Mutations in a minibinder against the tyrosine recombinase XerC

Target, site-specific tyrosine recombinase XerC from Streptococcaceae: MYEVWHEWHQTRIEQKLVAPKTLAGEDGRYRNHILPHIPKETILKNIPTSLIKEIIDQLYPIGNHKRIAQSIKSDLSSIFKYAIAHYYITPDQNPMPYITIGRKGLSDELERLKKSDIEDQYLESWELKEVLSIVRKYNEQYARIFEFQALTGMRIGEVLGLKEEAIDFNKNIASVIRTRATHGGASEDSYEGNVKNVQSYRNVQLSLRAVEILKEEIQLNHHHIEFNPDYKDHGWIFTSKSIHKPDYNGTPLHYSVLNNFLNSSENGKLNRKGNPRRAGIDIDNKLSFKKHITTHIFRHTHISFLAEQGVPLEAIQDRVGHTRGSRVTQIYLHVTQKTKNTITPMIDQLTK

Starting minibinder, 93 residues: DDDDDDDDGDEEYEDEQFIEKSFKAIEQGDDIETLEKLAKKLRKLVRKYRKKANDPDASEDEIEYALRRVRYFVSVIRYFARVVREREEEEEE

Folding the sequences together gives this model.
């Protein structure tokens, strides 16, 4: 352990890209937090994940888990990656991929999170109505965006990347574009670069309320085109209307703005120019129920609702777009398991 | 604790909400009295931010922020005046 740490640390000194305070911090963290648990002569491949977890867990027993524990995890991750790059260990001997930072955990708390995790990933109909009602008090546009996402199951980047040309108002269809720019959250520049050679990723059938939201947003954009000479009319639907930052007017909203609105609690902050900074609403603390609200929850709520209505998994997957991992499947199975008791009466209809 | 360097200044939700509601009144064909009440509220906002721009204790950045809002709300008032004039001309036909 010590030999690899020392070599790694010396390499960072020689690179001269790391500030002296950073190097002193690495040395202090090793002496005070790593060395007491991992003797100098310890063979790196013999370090179990459980020992690393123990070190991390001792650093933040309550309430201060981000600062030191994060730094120790980062240092150890860098050391093991260095050891892999220098062939001292193989990638399967790296204990760090299984290390997570959490609160000084009761095993009961971890077990509780596993059992309830999937239910906390979507909203019941009444919970969705409460969330939208709260959001609307602060920002009607953001409430329309979240409602539209819940009605369509689209990813937030797909919603924010919609152009008017992608909507067929005669057939009530949104053509979701299959580009790298539409998968990770939209920027105004990435959409303009990909239009010529892009085929629709999928068509999403729009409800009457979803169409109404689009028409309302487009009409408001037309007012901005008429009065605001700084408004950029490139056909985006969900655009910035910032009064302070007119250079963004008419460009797509960024998903981080929406997440900061939901989750930030930094009231009364000033920006670098001394003006009041826009605070988020800290929505989790305004709810009558305990769930963490991010933009992902509205898409998951759409999936949950369709599963409750008996929509087949393949049809849900086609509508929301195939996703990596099993979150769509996990929500579907969880929701349909809760309704399985209604199947047995229906089975008797087969032989009647 | 995230880097919010792109958030340069405060956009009060109430001001943006009020602008949206004002444009909805135009869409709904609300009468000239209703539009004039909204224009009166916009003039109050202009006076509020002009006062902030003239505060002797305000920084250069605070003054710039206030003056941007003045220009913005004046542009909205001009749009309202155009809509009212166009509706009066249509009624005279």
């Amino acid at each position: 352990m010590y030999e690899v740490w020392h070599e790694w640390h010396q390499t960072r000194i020689e690179q001269k890209l790391v500030a002296p305070k950073t190097l002193a911090g690495e040395d202090g963290r090793y002496r005070n937090h790593i060395l007491p648990h991992i003797p100098k002569e310890t063979i790196l491949k013999n370090i179990p994940t459980s020992l690393i977890k123990e070190i991390i867990d001792q650093l933040y027993p309550i309430g201060n888990h981000k600062r030191i524990a994060q730094s120790i995890k980062s240092d150890l991750s860098s050391i093991f990656k260095y050891a892999i790059a220098h062939y001292y260990i193989t990638p399967d001997q790296n204990p760090m991929p299984y290390i997570t930072i959490g609160r000084k955990g009761l095993s009961d708390e971890l077990e509780r999170l596993k059992k309830s995790d999937i239910e906390d990933q979507y909203l019941e109909s009444w919970e969705l109505k409460e969330v939208l009602s709260i959001v609307r008090k602060y920002n009607e546009q953001y409430a329309r965006i979240f409602e539209f996402q819940a009605l369509t199951g689209m990813r937030i980047g797909e919603v924010l990347g919609l152009k008017e040309e992608a909507i067929d108002f005669n057939k009530n269809i949104a053509s979701v574009i299959r580009t790298r720019a539409t998968h990770g959250g939209a920027s105004e520049d990435s959409y303009e670069g990909n239009v010529k050679n892009v085929q629709s990723y999928r068509n999403v059938q729009l409800s009457l309320r979803a169409v109404e939201i689009l028409k309302e947003e487009i009409q408001l954009n037309h007012h901005h085109i008429e009065f605001n000479p700084d408004y950029k009319d490139h056909g985006w639907i969900f655009t910035s209307k910032s009064i302070h930052k007119p250079d963004y007017n008419g460009t797509p909203l960024h998903y981080s703005v929406l997440n900061n609105f939901l989750n930030s609690s930094e009231n009364g902050k000033l920006n670098r120019k001394g003006n009041p900074r826009r605070a988020g609403i800290d929505i989790d603390n305004k709810l009558s129920f305990k769930k963490h609200i991010t933009t992902h929850i509205f898409r998951h709520t759409h999936i949950s609702f369709l599963a409750e209505q008996g929509v087949p998994l393949e049809a849900i997957q086609d509508r929301v777009g195939h996703t990596r991992g099993s979150r769509v499947t996990q929500i579907y199975l969880h929701v349909t398991q809760k309704t399985k008791n209604t199947i047995t009466p229906m089975i008797d209809q087969l032989t009647k | 604790d995230d880097d919010d360097d792109d958030d340069d200044g405060d956009e009060e939700y109430e001001d943006e909400q009020f602008i949206e509601k004002s444009f909805k009144a135009i869409e709904q064909g609300d009468d000239i009295e209703t539009l004039e009440k909204l224009a009166k509220k916009l003039r109050k906002l202009v006076r509020k931010y002009r006062k902030k721009a003239n505060d002797p204790d305000a920084s250069e950045d605070e003054i710039e922020y206030a003056l941007r809002r003045v220009r913005y709300f004046v542009s909205v008032i001009r749009y309202f005046a155009r809509v009212v004039r166009e509706r009066e001309e249509e009624e005279e036909e």

The site combined helical patches of the target, around Tyr138 and from Gln219 to Phe227, with loops bearing Ile243, His244 and Arg278. Binder helix 1 ran across both patches, while helix 3 lay against Phe227 and the Ile243 loop. Below, residues numbered up to 93 belong to the binder and all higher numbers to the target.

All structures, and all verdicts on whether binding rose, fell or held, came from computation rather than experiment. Each design was made from, and compared with, the best one so far, termed the baseline.

1. Glu20Asp + Phe23Trp left predicted affinity far lower than before. Binder Glu20 had formed a salt bridge with target Arg144, despite lying near the acidic Glu140 and Glu216, and Phe23 had rested against His223, His224 and Phe227. The variant could not be placed reliably on the target. The shorter aspartate may have fallen short of Arg144, or the larger indole may not have fitted. The starting design remained the baseline.

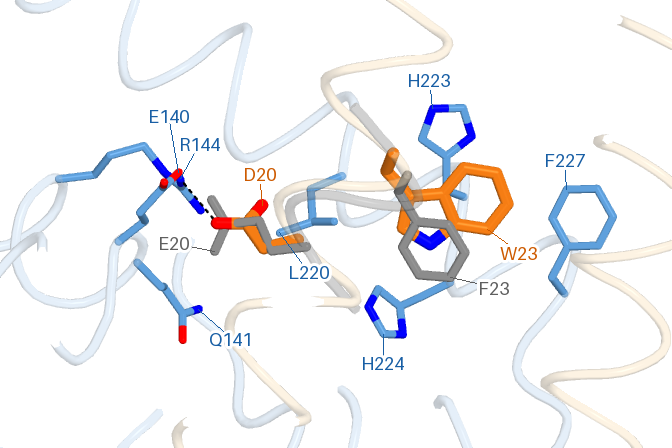
Glu20Asp + Phe23Trp, with old side chains in gray, new ones in orange and target residues, including Arg144, His223 and Phe227, in blue. Throughout, dashed lines are the polar contacts of just the one model drawn; the discussion ignores those that don't recur across predictions.

2. The Glu27Trp + Tyr79Glu variant was predicted to bind worse and was dropped. Binder Glu27 in helix 1 and Tyr79 in helix 3 had both hydrogen-bonded to target His223, and Tyr79 had also leaned on Glu226 and Phe227. No dependable binding mode emerged. Plausibly, the pair disrupted the bonding around His223 and put a repelling charge beside Glu226.

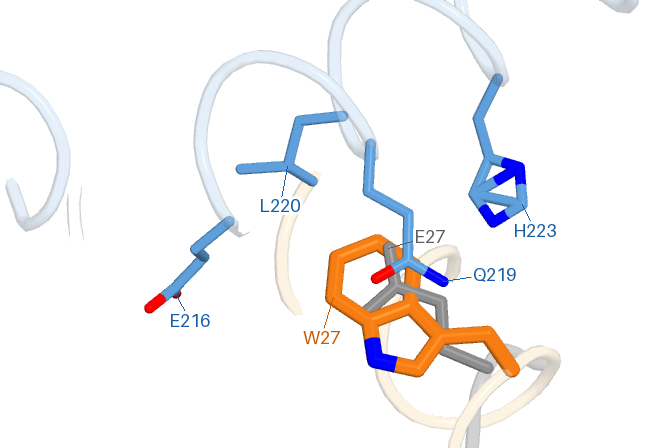
Glu27Trp with target Glu216, Gln219, Leu220 and His223.

3. Gly9Glu brought no appreciable change from the baseline in computed binding. This binder loop glycine had only grazed target Pro276, Arg277 and Arg278, and the glutamate merely brushed Arg278. An acid might have suited these arginines, but no salt bridge formed. The mutation was not retained.

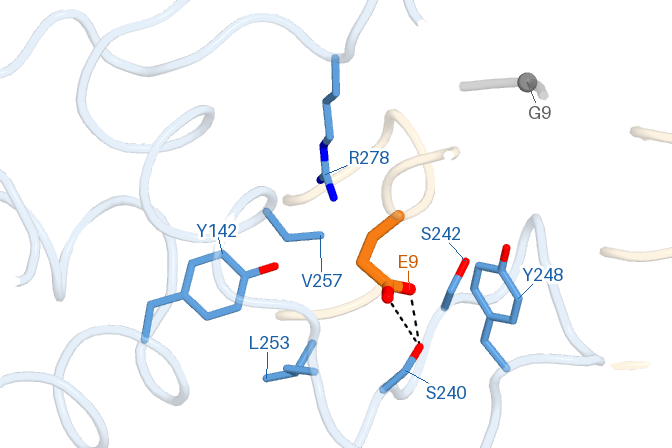
Gly9Glu, with the old binder laid onto the new pose and target residues including Tyr142, Ser242 and Arg278.

4. Gly9Glu + Gln17Asn made predicted binding much weaker. Binder Gln17, in helix 1, had hydrogen-bonded to the backbone of target Arg136 and Glu140 while lying against Tyr138, Asn139 and Glu140. The variant's placement was too uncertain to assign contacts. Because Gly9Glu alone had been neutral, the likelier cause was the asparagine, which holds its amide on a shorter side chain. Neither mutation was kept.

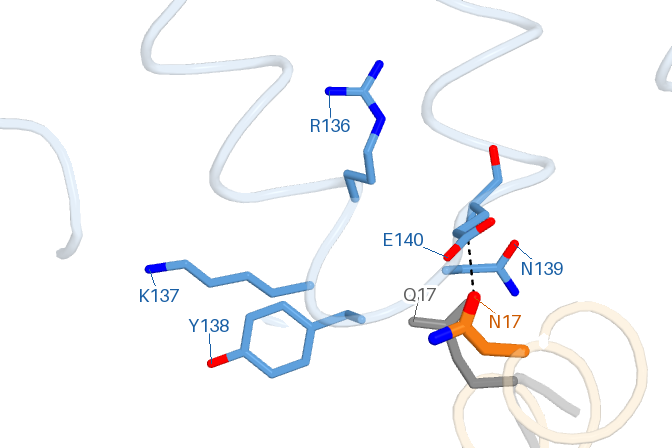
Gln17Asn beside the target segment from Arg136 to Glu140.

5. Modelling suggested that Glu16Arg + Phe73Val left affinity far lower. Binder Glu16 had paired with target Arg278, and both it and Phe73, in helix 3, had contacted Ile243. No convincing complex was obtained. Charge reversal probably introduced repulsion from Arg278, and the small valine may have covered Ile243 less well, but the effects were not separated. The baseline stood.

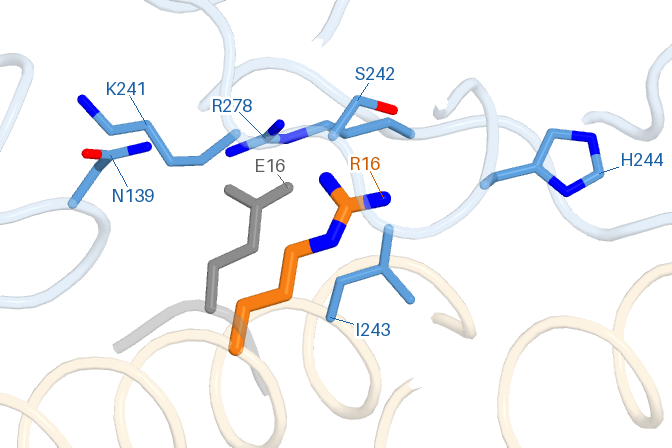
Glu16Arg, with the variant laid onto the earlier design's pose, near target Ile243, His244 and Arg278.

6. The Glu27Asp variant was predicted to bind far better and became the baseline. Binder Glu27 had touched target Gln219 and His223 but hydrogen-bonded only to the histidine. Asp27 preserved these contacts and also bonded to Gln219, while binder Lys24 came to rest against Leu220. Since the charge was unchanged, the gain probably reflected geometry, with the shorter side chain holding its carboxylate where both polar partners could reach it.

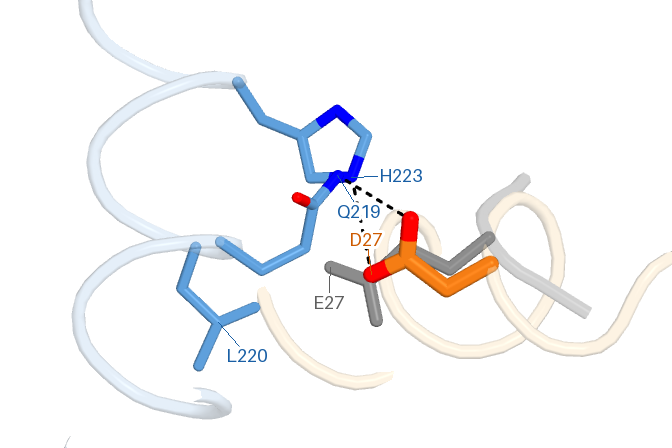
Glu27Asp with target Gln219, Leu220 and His223.

7. Asp7Gln + Glu20Gln was about level with the baseline in computed binding. Binder loop residue 7 exchanged a salt bridge with target Arg277 for a hydrogen bond to the Arg278 backbone. Gln20 gave up the Arg144 salt bridge, escaped the like charges of Glu140 and Glu216, and hydrogen-bonded to Asn139, Arg144 and the Gln141 backbone. The binder shifted, and its Lys24 lost a salt bridge with Glu216. Gains and losses apparently cancelled, and the pair was not adopted.

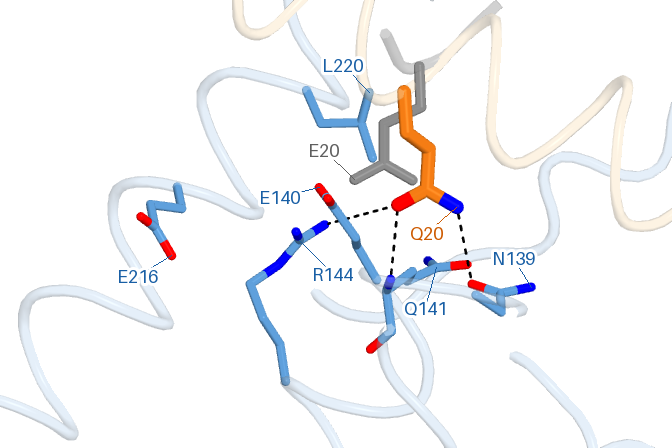
Glu20Gln among target residues including Asn139, Glu140, Gln141 and Arg144.

8. Gln17Asn alone made predicted binding much weaker. Binder Asn17 kept the hydrogen bond to the target Glu140 backbone and bonded to that of Tyr138, but lacked the glutamine's packing against Tyr138 and Asn139. Further along helix 1, Phe23, Ile26 and Asp27 lost packing with His224, His223 and Gln219, respectively, although contacts appeared elsewhere. In this background the shorter amide may have seated the helix less well. It was discarded.

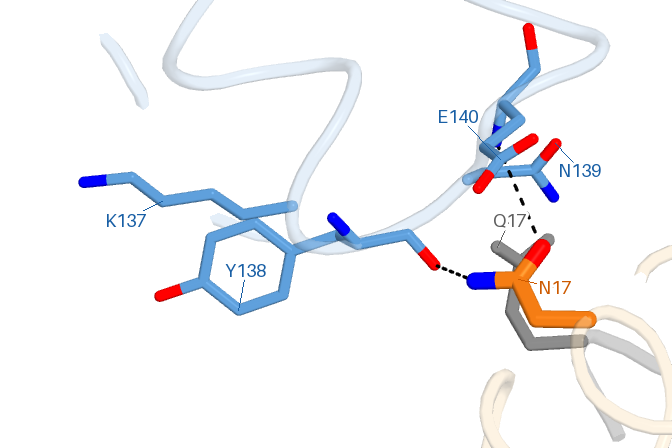
Gln17Asn with target Lys137, Tyr138, Asn139 and Glu140.

9. Asp7Phe + Arg68Ala left modelled affinity far lower than before. Binder Asp7 had paired with target Arg277, while Arg68, in helix 3, had bonded to the His244 backbone and lain against His244 and Pro246. The variant had no trustworthy pose. Loss of the Asp7 charge had been tolerated in design 7, which pointed to the truncated arginine, although harm from a phenylalanine in the acidic loop could not be excluded. Neither was carried forward.

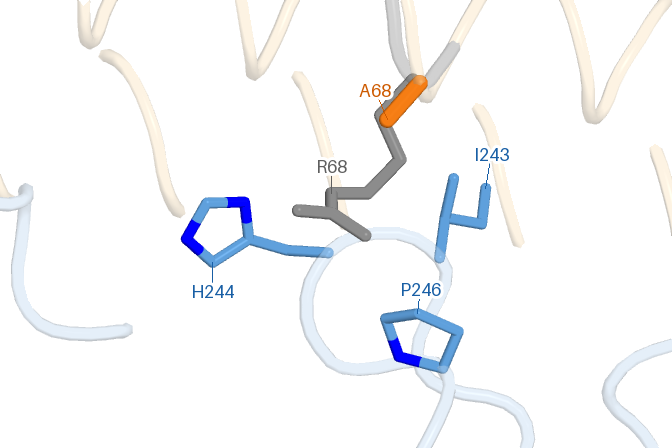
Arg68Ala, with the variant laid onto the earlier design's pose, beside target Ile243, His244 and Pro246.

10. The Asp7Glu + Lys21Arg variant showed no clear predicted gain or loss and was set aside. Binder Glu7 lost the aspartate's salt bridge with target Arg277 and found no lasting partner. Arg21, in helix 1, only skimmed Glu140, as the lysine had, and binder Arg68 no longer packed against Pro246. The Arg277 salt bridge again seemed dispensable.

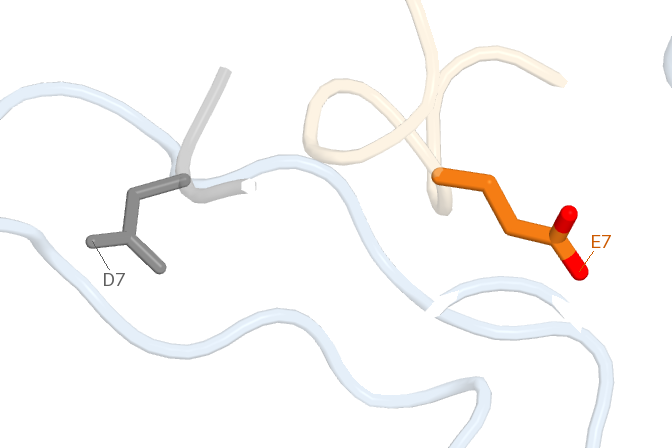
Asp7Glu, with the old binder laid onto the new pose and no target residue near enough to draw.

11. Ile19Leu + Val76Ala was a predicted improvement on the baseline, and both mutations were carried forward. Binder Ile19 had made no consistent target contact, whereas Leu19 reached Phe227 from helix 1. Ala76, in helix 3, still touched that ring as the valine had. Elsewhere, Glu20 was no longer close to the like-charged Glu216, but the contacts of Phe23 with His224 and of Lys24 with Glu216 lapsed. The new pair may have fitted better around Phe227, and both residues favor helices more than their β-branched predecessors. Neither was tested alone.

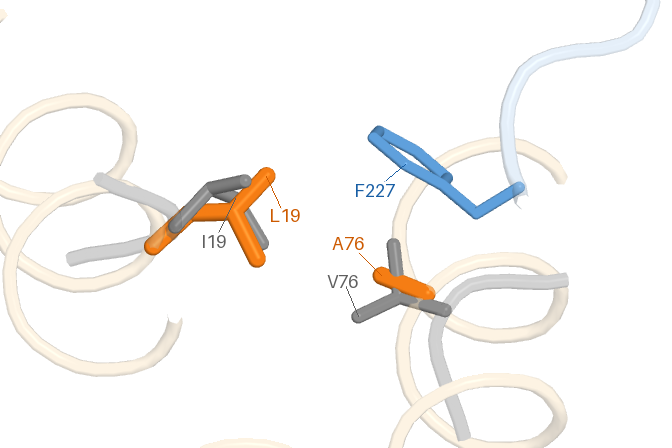
Ile19Leu + Val76Ala with target Phe227.

12. Gln17Asn + Arg69Met made predicted binding stronger, and the pair entered the baseline. Binder Asn17 now hydrogen-bonded to the backbone of target Arg136, Lys137 and Glu140 while retaining packing against Tyr138 and Asn139. In helix 3, Met69 stayed on Ile243 and gave up the arginine's contacts with His244, but removed a positive charge near Arg278. The binder shifted, bringing Asp10 onto Tyr138 and Tyr13 onto Gly280 and Ile281, while Arg68 and Tyr72 lost packing with His244 and Phe227, respectively. Given the result of design 8, Met69 or the mutations of design 11 may have permitted a pose that suited the shorter amide.

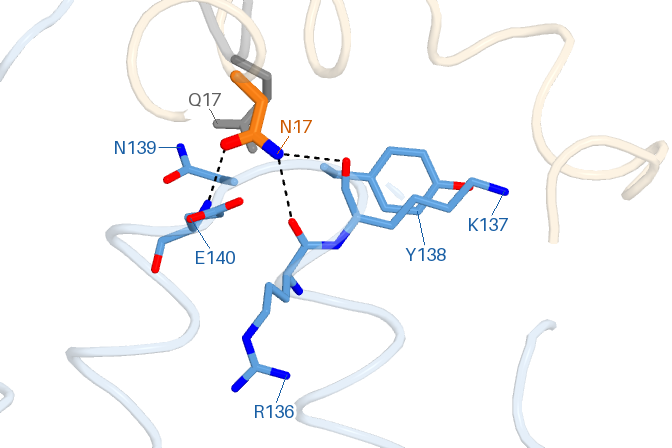
Gln17Asn with target Arg136, Lys137, Tyr138, Asn139 and Glu140.

13. Tyr65Asn + Tyr72Phe was a large regression in computed binding and was rejected. In binder helix 3, Tyr65 had covered target Ile243 and His244, whereas Asn65 made no stable contact. Phe72 lay against Phe227, Asn228 and Ile243 but, lacking the hydroxyl, lost the tyrosine's hydrogen bonds to Asn228, Asp230 and Asn249. The binder moved, Asp10 and Tyr13 lost their packing against Tyr138, and Tyr13 no longer bonded to the Ala279 backbone. The missing ring, the missing hydroxyl or both could have been responsible.

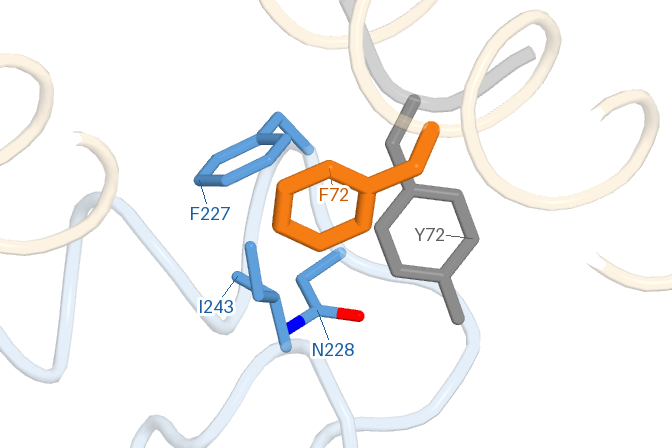
Tyr72Phe, with the old binder laid onto the new pose, near target Phe227, Asn228 and Ile243.

14. Modelling suggested that Asp61Val + Arg82Tyr left affinity about where it was. In binder helix 3, Val61 reached target Pro276, where the aspartate had made no persistent contact. Tyr82 forfeited the arginine's salt bridge with Glu226 without replacing it. Binder Asp27 also lost its hydrogen bond to Gln219, and Ser75 its packing against Phe227. The new nonpolar contact may have offset these losses, or all may have mattered little. The baseline was unchanged.

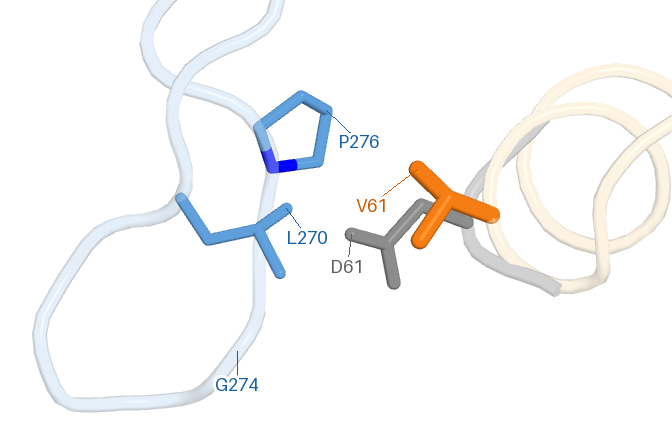
Asp61Val with target Leu270, Gly274 and Pro276.

The best overall was design 12, which carried Gln17Asn + Ile19Leu + Glu27Asp + Arg69Met + Val76Ala. Its interface was modelled with confidence, and it was predicted to bind far better than the start.

Final sequence: DDDDDDDDGDEEYEDENFLEKSFKAIDQGDDIETLEKLAKKLRKLVRKYRKKANDPDASEDEIEYALRMVRYFVSAIRYFARVVREREEEEEE

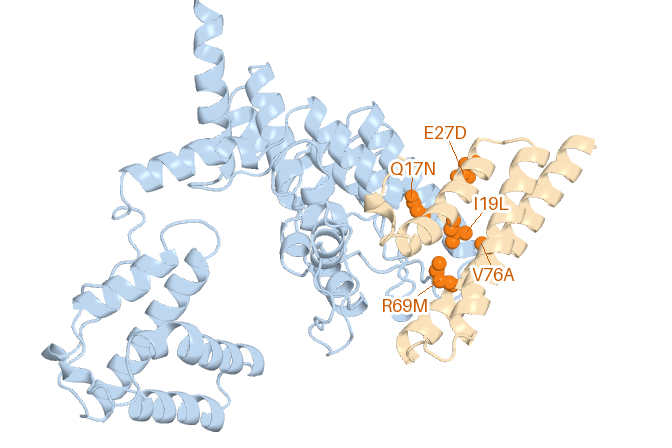
The final complex, with the target in pale blue, the binder in pale orange and side chains that differ from the start as orange spheres.

In binder helix 1, the predictions favored a short acid at position 27, facing target Gln219 and His223; this was the only gain traced to a single mutation. Around target Phe227 they favored a nonpolar surface of Leu19, Phe23, Ala76 and Tyr79. Position 17 suited an amide bonded to the target backbone near Tyr138, with asparagine favored only in the design that also held Leu19, Met69 and Ala76. Near target Arg278 and Ile243, the preferred design had an acid at 16 and an uncharged, flexible residue at 69, alongside the unvaried Tyr13. In helix 3 it kept Tyr65 and Arg68 on the Ile243 loop, and Tyr72 bonded to Asn228, Asp230 and Asn249.

The predictions disfavored designs with a positive charge at 16, aspartate at 20, tryptophan at 23 or 27, an acid at 79, smaller residues at 65, 68 or 73, or no hydroxyl at 72, although each of these was tested only in a pair. Mutations at binder positions 7, 9, 21, 61 and 82 brought no predicted gain.